The target was a BON domain-containing protein from Pirellulaceae, possibly a single domain of a longer chain. Its binding site combined a helical face with the edge of a neighboring β-strand, and the binder was a nanobody of 126 residues.

Target sequence: MNRNLQSIEFRVKSSLTRVGCVDLIVTDFGDGDVEIAGHVDSYNDRVLAITVTRALPGVRRITDSMRH

Starting nanobody sequence: DVQLVESGGGLVQAGGSLRVSCAASGRTSDLAATGWFRQAPGKEREFVAAILLSRGSTYYADSVKGRFTISRDSAKNTVYLQMNSLKPEDTAVYYCAASDVVSEHLVDPPLLYEYWGQGTQVTVSS

Residues are numbered sequentially along each chain, without an antibody numbering scheme, and belong to the nanobody unless marked as the target's. All structures and effects on binding were computed, and none has been tested by experiment.

The target's helical face presented Y43, R46, V47, I50 and R54, while its strand ran from R61 to D64, just after the loop residues V59 and R60. In the starting model, CDR3 paired with this strand through the backbones of D100 and V102, and V101 lay against target I50 and I62. The loop continued over the helical face, and D30 of CDR1 formed a salt bridge with target R60. Each mutant was compared with the parent sequence, meaning the best design up to that point.

The D100->G + L106->H mutant was expected to bind the target far more weakly than the parent sequence. D100 had paired with the backbone of target I62, and L106 had rested against target Y43, R46 and V47. The mutant could not be placed reliably on the target. Glycine may have loosened the paired segment, and the polar histidine may have suited the leucine's site poorly, but the two effects could not be separated.

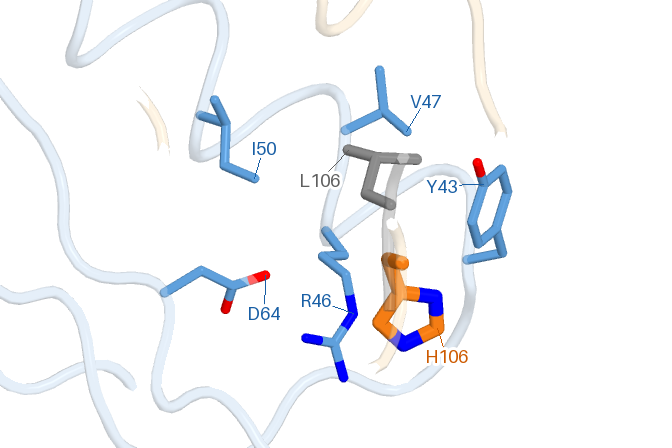
L106->H beside target Y43, R46, V47 and I50, with the old side chain in gray, the new one in orange and target residues in blue. Dashes in these pictures mark polar contacts in a single prediction; the description keeps to bonds found in a majority of the models.

With S103->A + H105->R in place, predicted binding was far weaker than for the parent sequence. S103 had hydrogen-bonded to target D64, and H105 had leaned on target R46. Alanine lacks the hydroxyl for that bond, and arginine would bring a positive charge close to another. Either could explain why no dependable binding mode emerged.

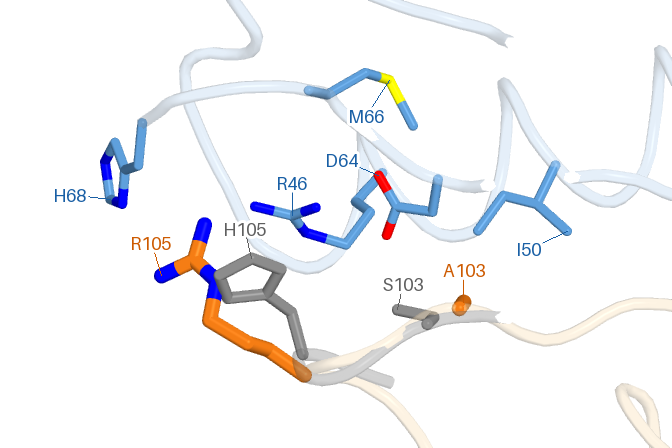
S103->A + H105->R laid onto the parent's pose, with target R46, I50, D64 and M66.

D30->E + L111->F yielded a binder predicted to be equivalent to the parent sequence. E30 still touched target R60 but lost the salt bridge, while F111 preserved the leucine's contact with target V47 and its backbone hydrogen bond to target R54. Elsewhere, D100 gained a salt bridge with target R54, L106 lost contact with target R46, and D108 lost a hydrogen bond to target Y43. The replacements were not adopted.

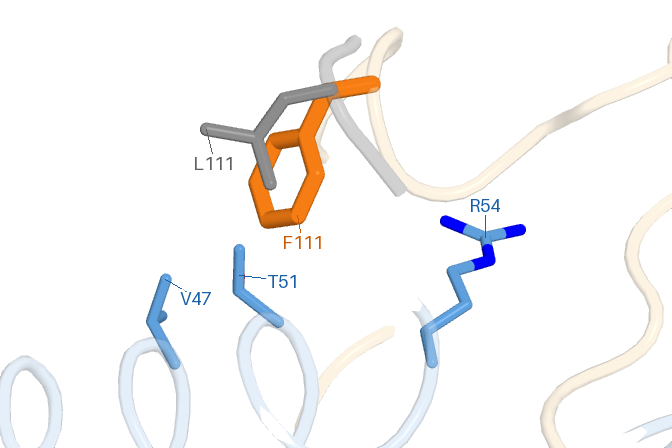
L111->F with target V47, T51 and R54.

The D30->P + L106->E mutant was expected to bind more weakly than the parent sequence. The nanobody shifted on the target, and E106 made none of the leucine's contacts. P30 traded the salt bridge with target R60 for packing and a backbone hydrogen bond at target R61, which A32 and L53 also reached and R27 approached with a like charge. Meanwhile H105, D108 and L111 lost interactions with the helical face, suggesting that the gains around target R61 did not repay the losses there.

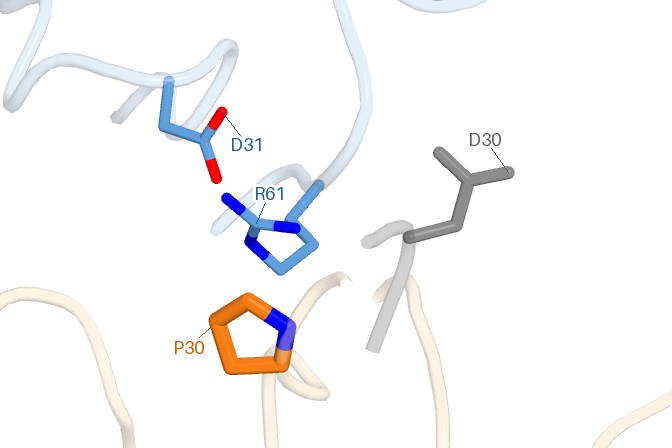
D30->P with target D31 and R61, the old binder laid onto the new pose.

With L106->E alone, predicted binding was far weaker than for the parent sequence, and the model found no convincing placement. The leucine had covered a largely nonpolar patch formed by target Y43, V47 and the stem of R46. A carboxylate is costly to bury on such a surface, and the nearby positive charge apparently did not compensate. Why the same replacement did less harm alongside P30 was uncertain, though that mutant had adopted a different pose.

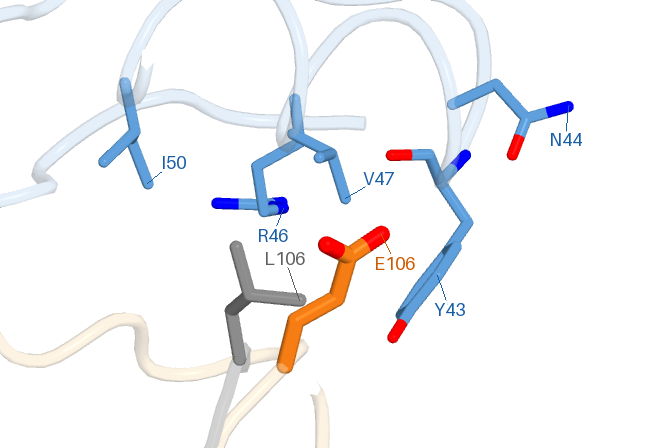
L106->E laid onto the parent's pose, with target Y43, R46, V47 and I50.

D100->R yielded a binder predicted to be tighter than the parent sequence. The backbone pairing with target I62 survived, and the longer side chain added hydrogen bonds to the backbone of target R54, V59 and R60. E114 also came against target R54, while D108 lost its bond to target Y43. An arginine so near target R54 might seem unfavorable, but its guanidinium group can donate hydrogen bonds to backbone carbonyls, which probably outweighed the repulsion. This mutant became the parent sequence.

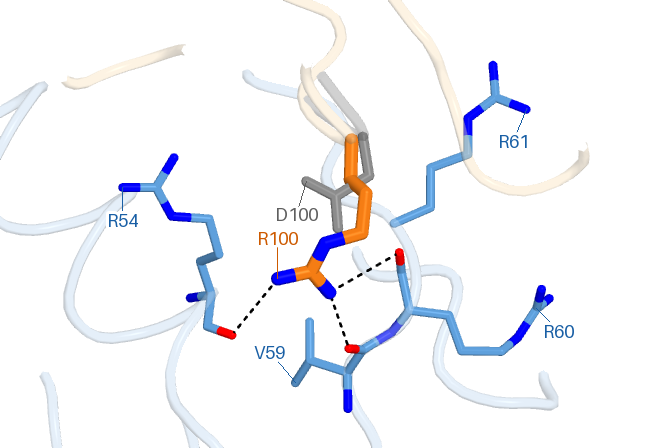
D100->R with target R54, V59, R60 and R61.

The S103->R mutant was expected to bind far more weakly than the new parent sequence. Serine had sat against target D64 and hydrogen-bonded to it. Although arginine could in principle pair with that aspartate, the mutant had no well-defined position on the target. A small polar side chain seemed to fit best here, an inference also consistent with the earlier mutant containing A103.

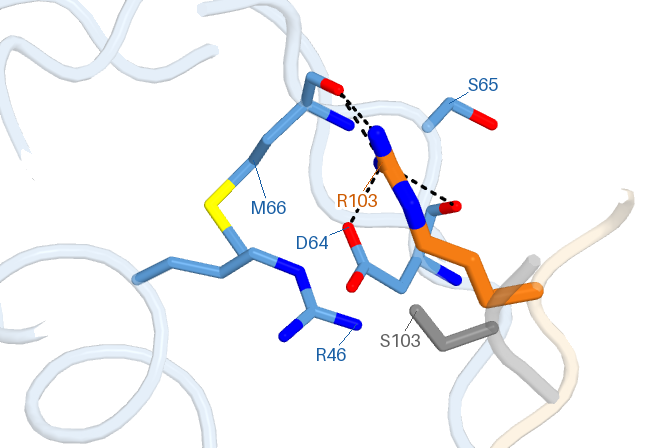
S103->R with target R46, D64, S65 and M66.

With L112->S + Y113->H in place, predicted binding was far weaker than for the parent sequence, and the complex could not be modelled with confidence. L112 had bonded to target R54 through its backbone, which serine could also do, and Y113 had only grazed that residue. These contacts did not explain so large a loss. One or both side chains may have helped hold CDR3 in shape.

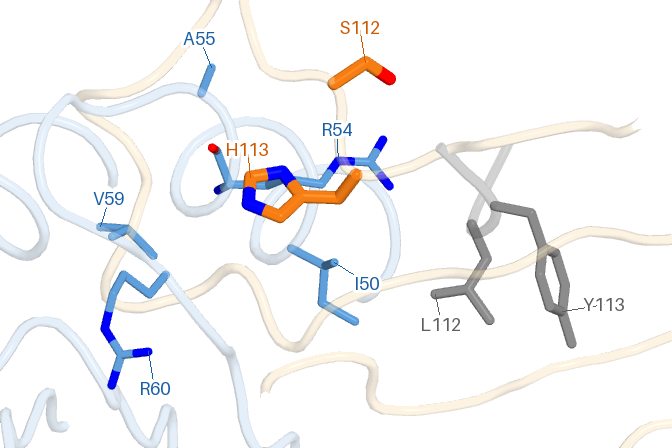
L112->S + Y113->H laid onto the parent's pose, with target I50, R54, V59 and R60.

S54->R, in CDR2, yielded a binder predicted to match the parent sequence. The serine had scarcely reached target R61, whereas the arginine lay against it. The added contact brought like charges together, so the two effects may have cancelled. Serine was retained.

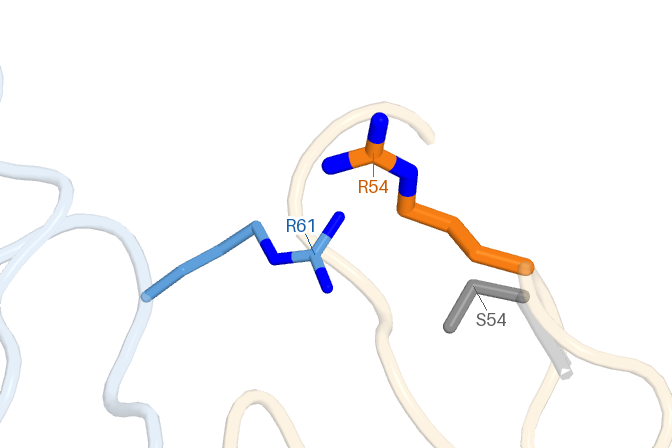
The nanobody's S54->R with target R61.

The A32->L mutant was expected to bind more tightly than the parent sequence. Alanine in this CDR1 position had made only marginal contact with target R61, but leucine was long enough to pack against it. S29 also gained a backbone hydrogen bond to that arginine, and D30 came into contact with it. The hydrocarbon stem of an arginine is a useful nonpolar surface, and covering it probably helped seat CDR1. L32 joined R100 in the parent sequence.

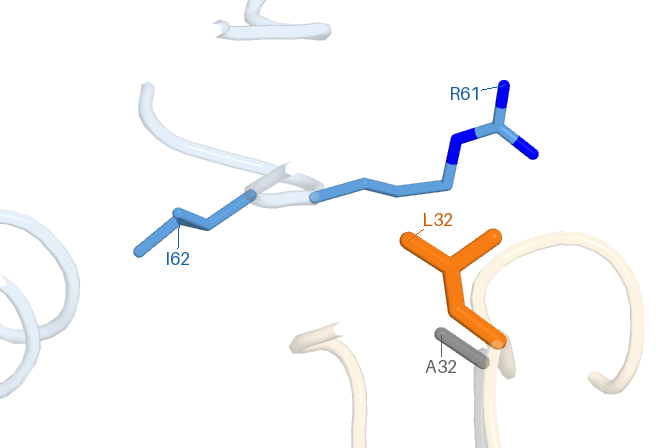
A32->L with target R61 and I62.

With L32->H in place, predicted binding was far weaker than for the parent sequence. Histidine still touched target R61, but S29 lost its hydrogen bond and D30 no longer packed against target R60 or R61. Simply reaching the arginine was therefore insufficient. The flat, polar ring probably could not support the neighboring residues as leucine had.

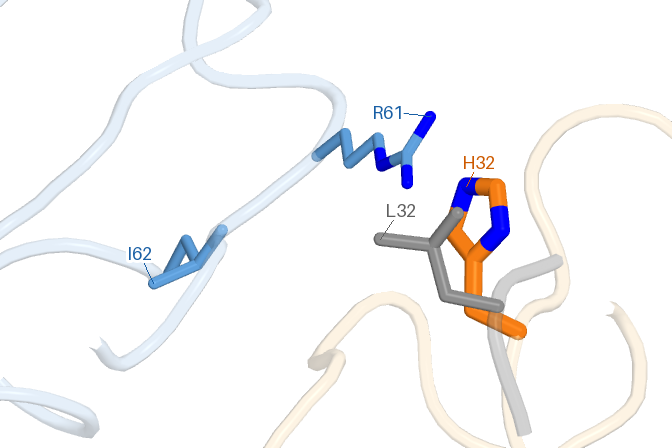
L32->H with target R61 and I62.

D30->Q yielded a binder predicted to be on a par with the parent sequence. Glutamine remained against target R61 but gave up both packing and the salt bridge with target R60. That ion pair apparently contributed little, as is common where water competes for charged groups. The parent sequence kept its aspartate.

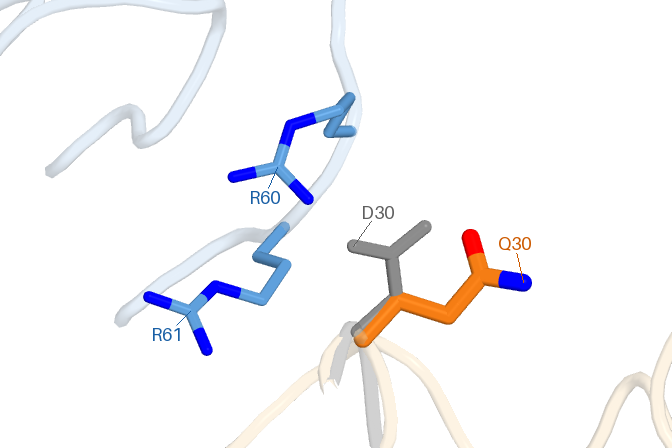
D30->Q with target R60 and R61.

The Y113->D mutant was expected to bind far more weakly than the parent sequence. Aspartate formed a salt bridge with target R54, which tyrosine had only brushed. L111 also reached target I50, and R100 no longer lay close to the charge of target R54. However, L106 lost contact with target Y43 and V47. The tyrosine may have supported the loop conformation that held L106 in place, which would also fit the earlier mutant containing H113.

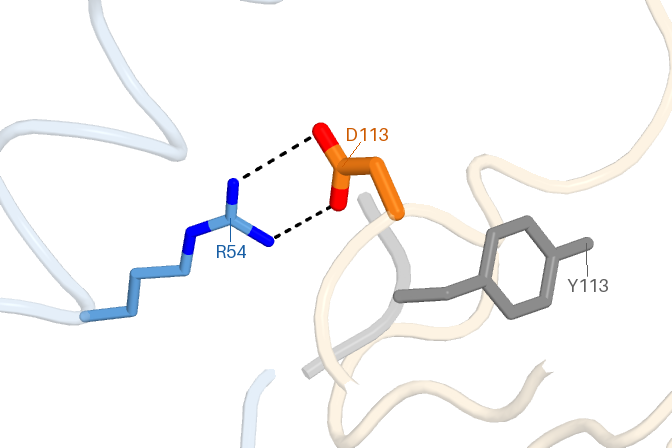
Y113->D with target R54.

With V102->P in place, predicted binding was far weaker than for the parent sequence, and no trustworthy arrangement of the complex was found. The valine's backbone had paired with target I62 and D64, and its side chain had lain on target T63. Proline lacks an amide hydrogen and restricts the backbone, so it most likely broke the strand pairing.

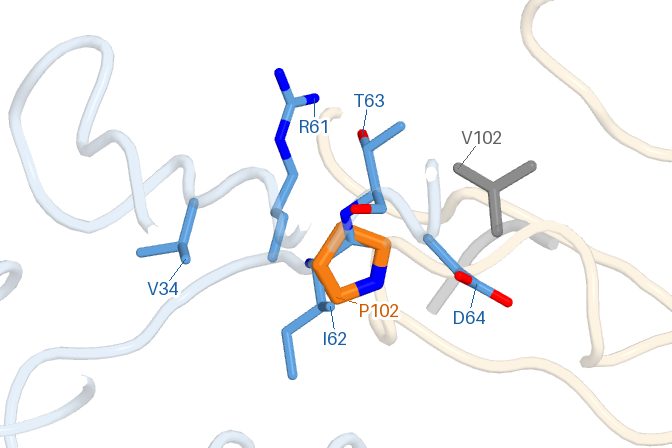
V102->P laid onto the parent's pose, with target R61, I62, T63 and D64.

P110->L yielded a binder predicted to be equivalent to the parent sequence. Neither residue made lasting contact with the target, although R100 gained contact with target R61 as D30 lost it. The proline's rigidity seemed dispensable here, and the parent sequence was unchanged.

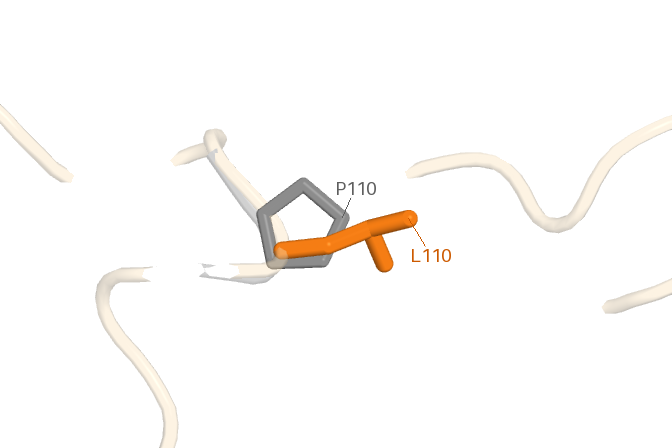
P110->L, with no target residue close enough to be drawn.

The R55->S mutant was expected to bind about as tightly as the parent sequence. This CDR2 position did not engage the target with either side chain, which probably explained why removing its charge made little difference. Arginine stayed.

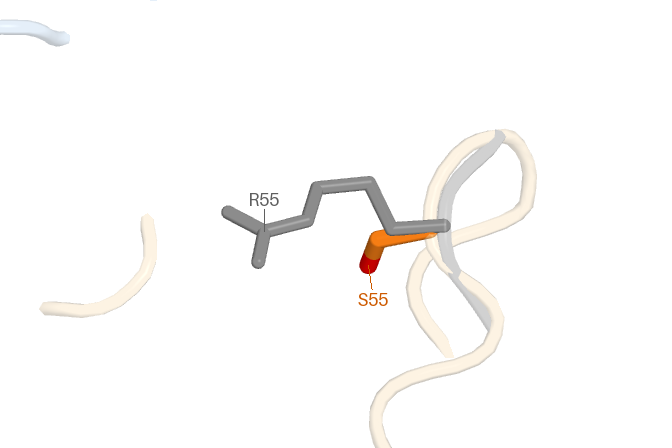
R55->S, with no target residue near enough to appear.

With V102->Y in place, predicted binding was about the same as for the parent sequence. Tyrosine preserved the backbone bonds to target I62 and D64 and the contact with target T63. R100 picked up contact with target R61, while D30 lost it and L106 drew away from target R46. Taken with the proline mutant, this suggested that a backbone able to pair mattered more here than side-chain size. Valine was kept.

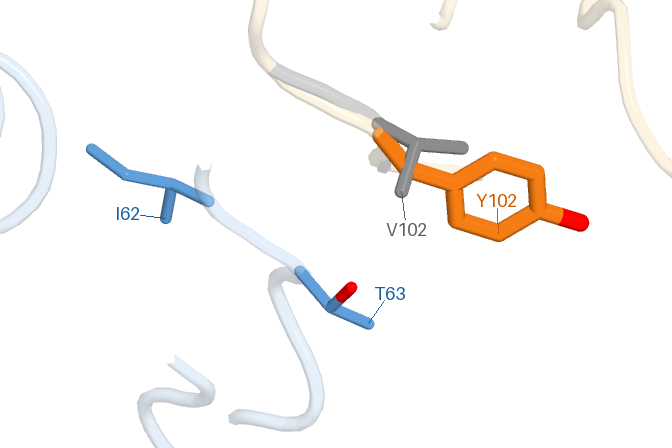
V102->Y with target I62 and T63.

P109->N + P110->L yielded a binder predicted to be tighter than the parent sequence. P109 had only skimmed target Y43, whereas the asparagine hydrogen-bonded to it, and L110 again stayed clear of the target. Because P110->L alone had been neutral, the new bond was the likelier source of the gain. Asparagine was not tried alone, however, and removing both prolines may have helped the loop adjust. Both replacements entered the parent sequence.

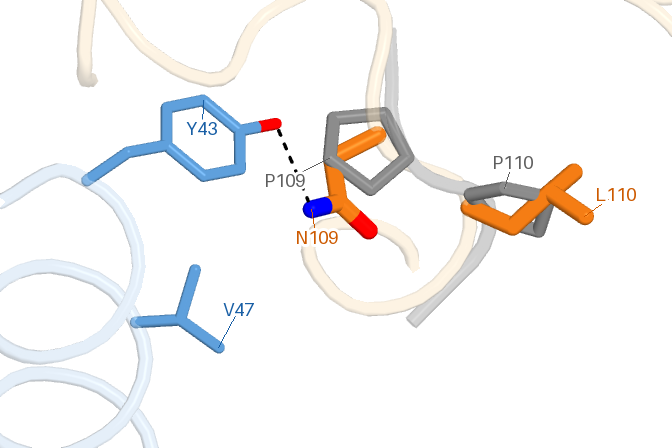
P109->N + P110->L with target Y43 and V47.

The D30->T mutant was expected to bind about as tightly as the parent sequence. Threonine kept the contact with target R61 and lost the salt bridge with target R60. As with glutamine, the negative charge appeared unnecessary, but replacing it offered no advantage, and D30 remained.

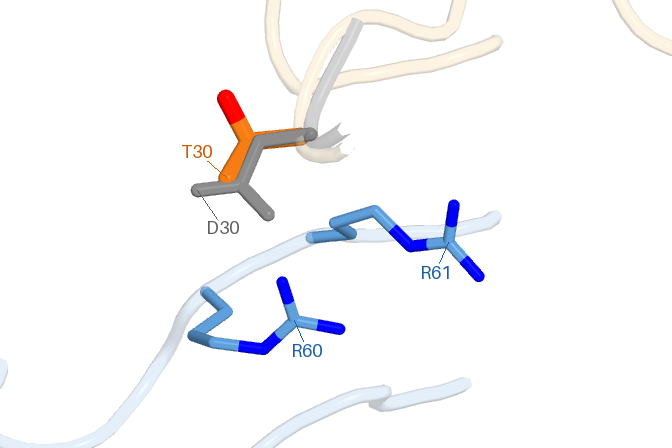
D30->T with target R60 and R61.

The best design overall carried A32->L + D100->R + P109->N + P110->L. Its interface was modelled with confidence, and it was predicted to bind far more tightly than the starting nanobody.

Final nanobody sequence: DVQLVESGGGLVQAGGSLRVSCAASGRTSDLLATGWFRQAPGKEREFVAAILLSRGSTYYADSVKGRFTISRDSAKNTVYLQMNSLKPEDTAVYYCAASRVVSEHLVDNLLLYEYWGQGTQVTVSS

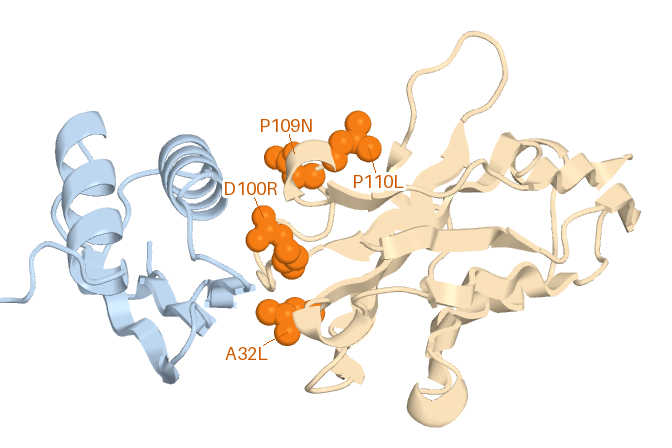
The final complex, with the target in pale blue, the nanobody in pale orange and side chains that differ from the start as orange spheres.

For this target, the predictions favored a CDR3 that paired with the strand at target I62 and D64 while covering the helical face. Along the strand, they favored arginine at 100 to bond with the backbone of target V59 and R60, a residue capable of backbone pairing at 102, and a small hydrogen-bonding side chain at 103. V101, never varied, supplied nonpolar contact with target I50 and I62. On the helical face, the preferred arrangement had leucine at 106 against target Y43, R46 and V47, asparagine at 109 bonded to target Y43, and the backbones of 111 and 112 bonded to target R54, with tyrosine retained at 113. In CDR1, an aliphatic side chain at 32 large enough to reach target R61 was favored, while positions 30, 54, 55 and 110 tolerated change.

The predictions argued against proline at 102, histidine at 32, arginine at 103, and acidic residues at 106 or 113. Although the site was rich in arginine, adding opposite charges did not improve modelled binding, and the gains came with hydrogen bonds and close packing.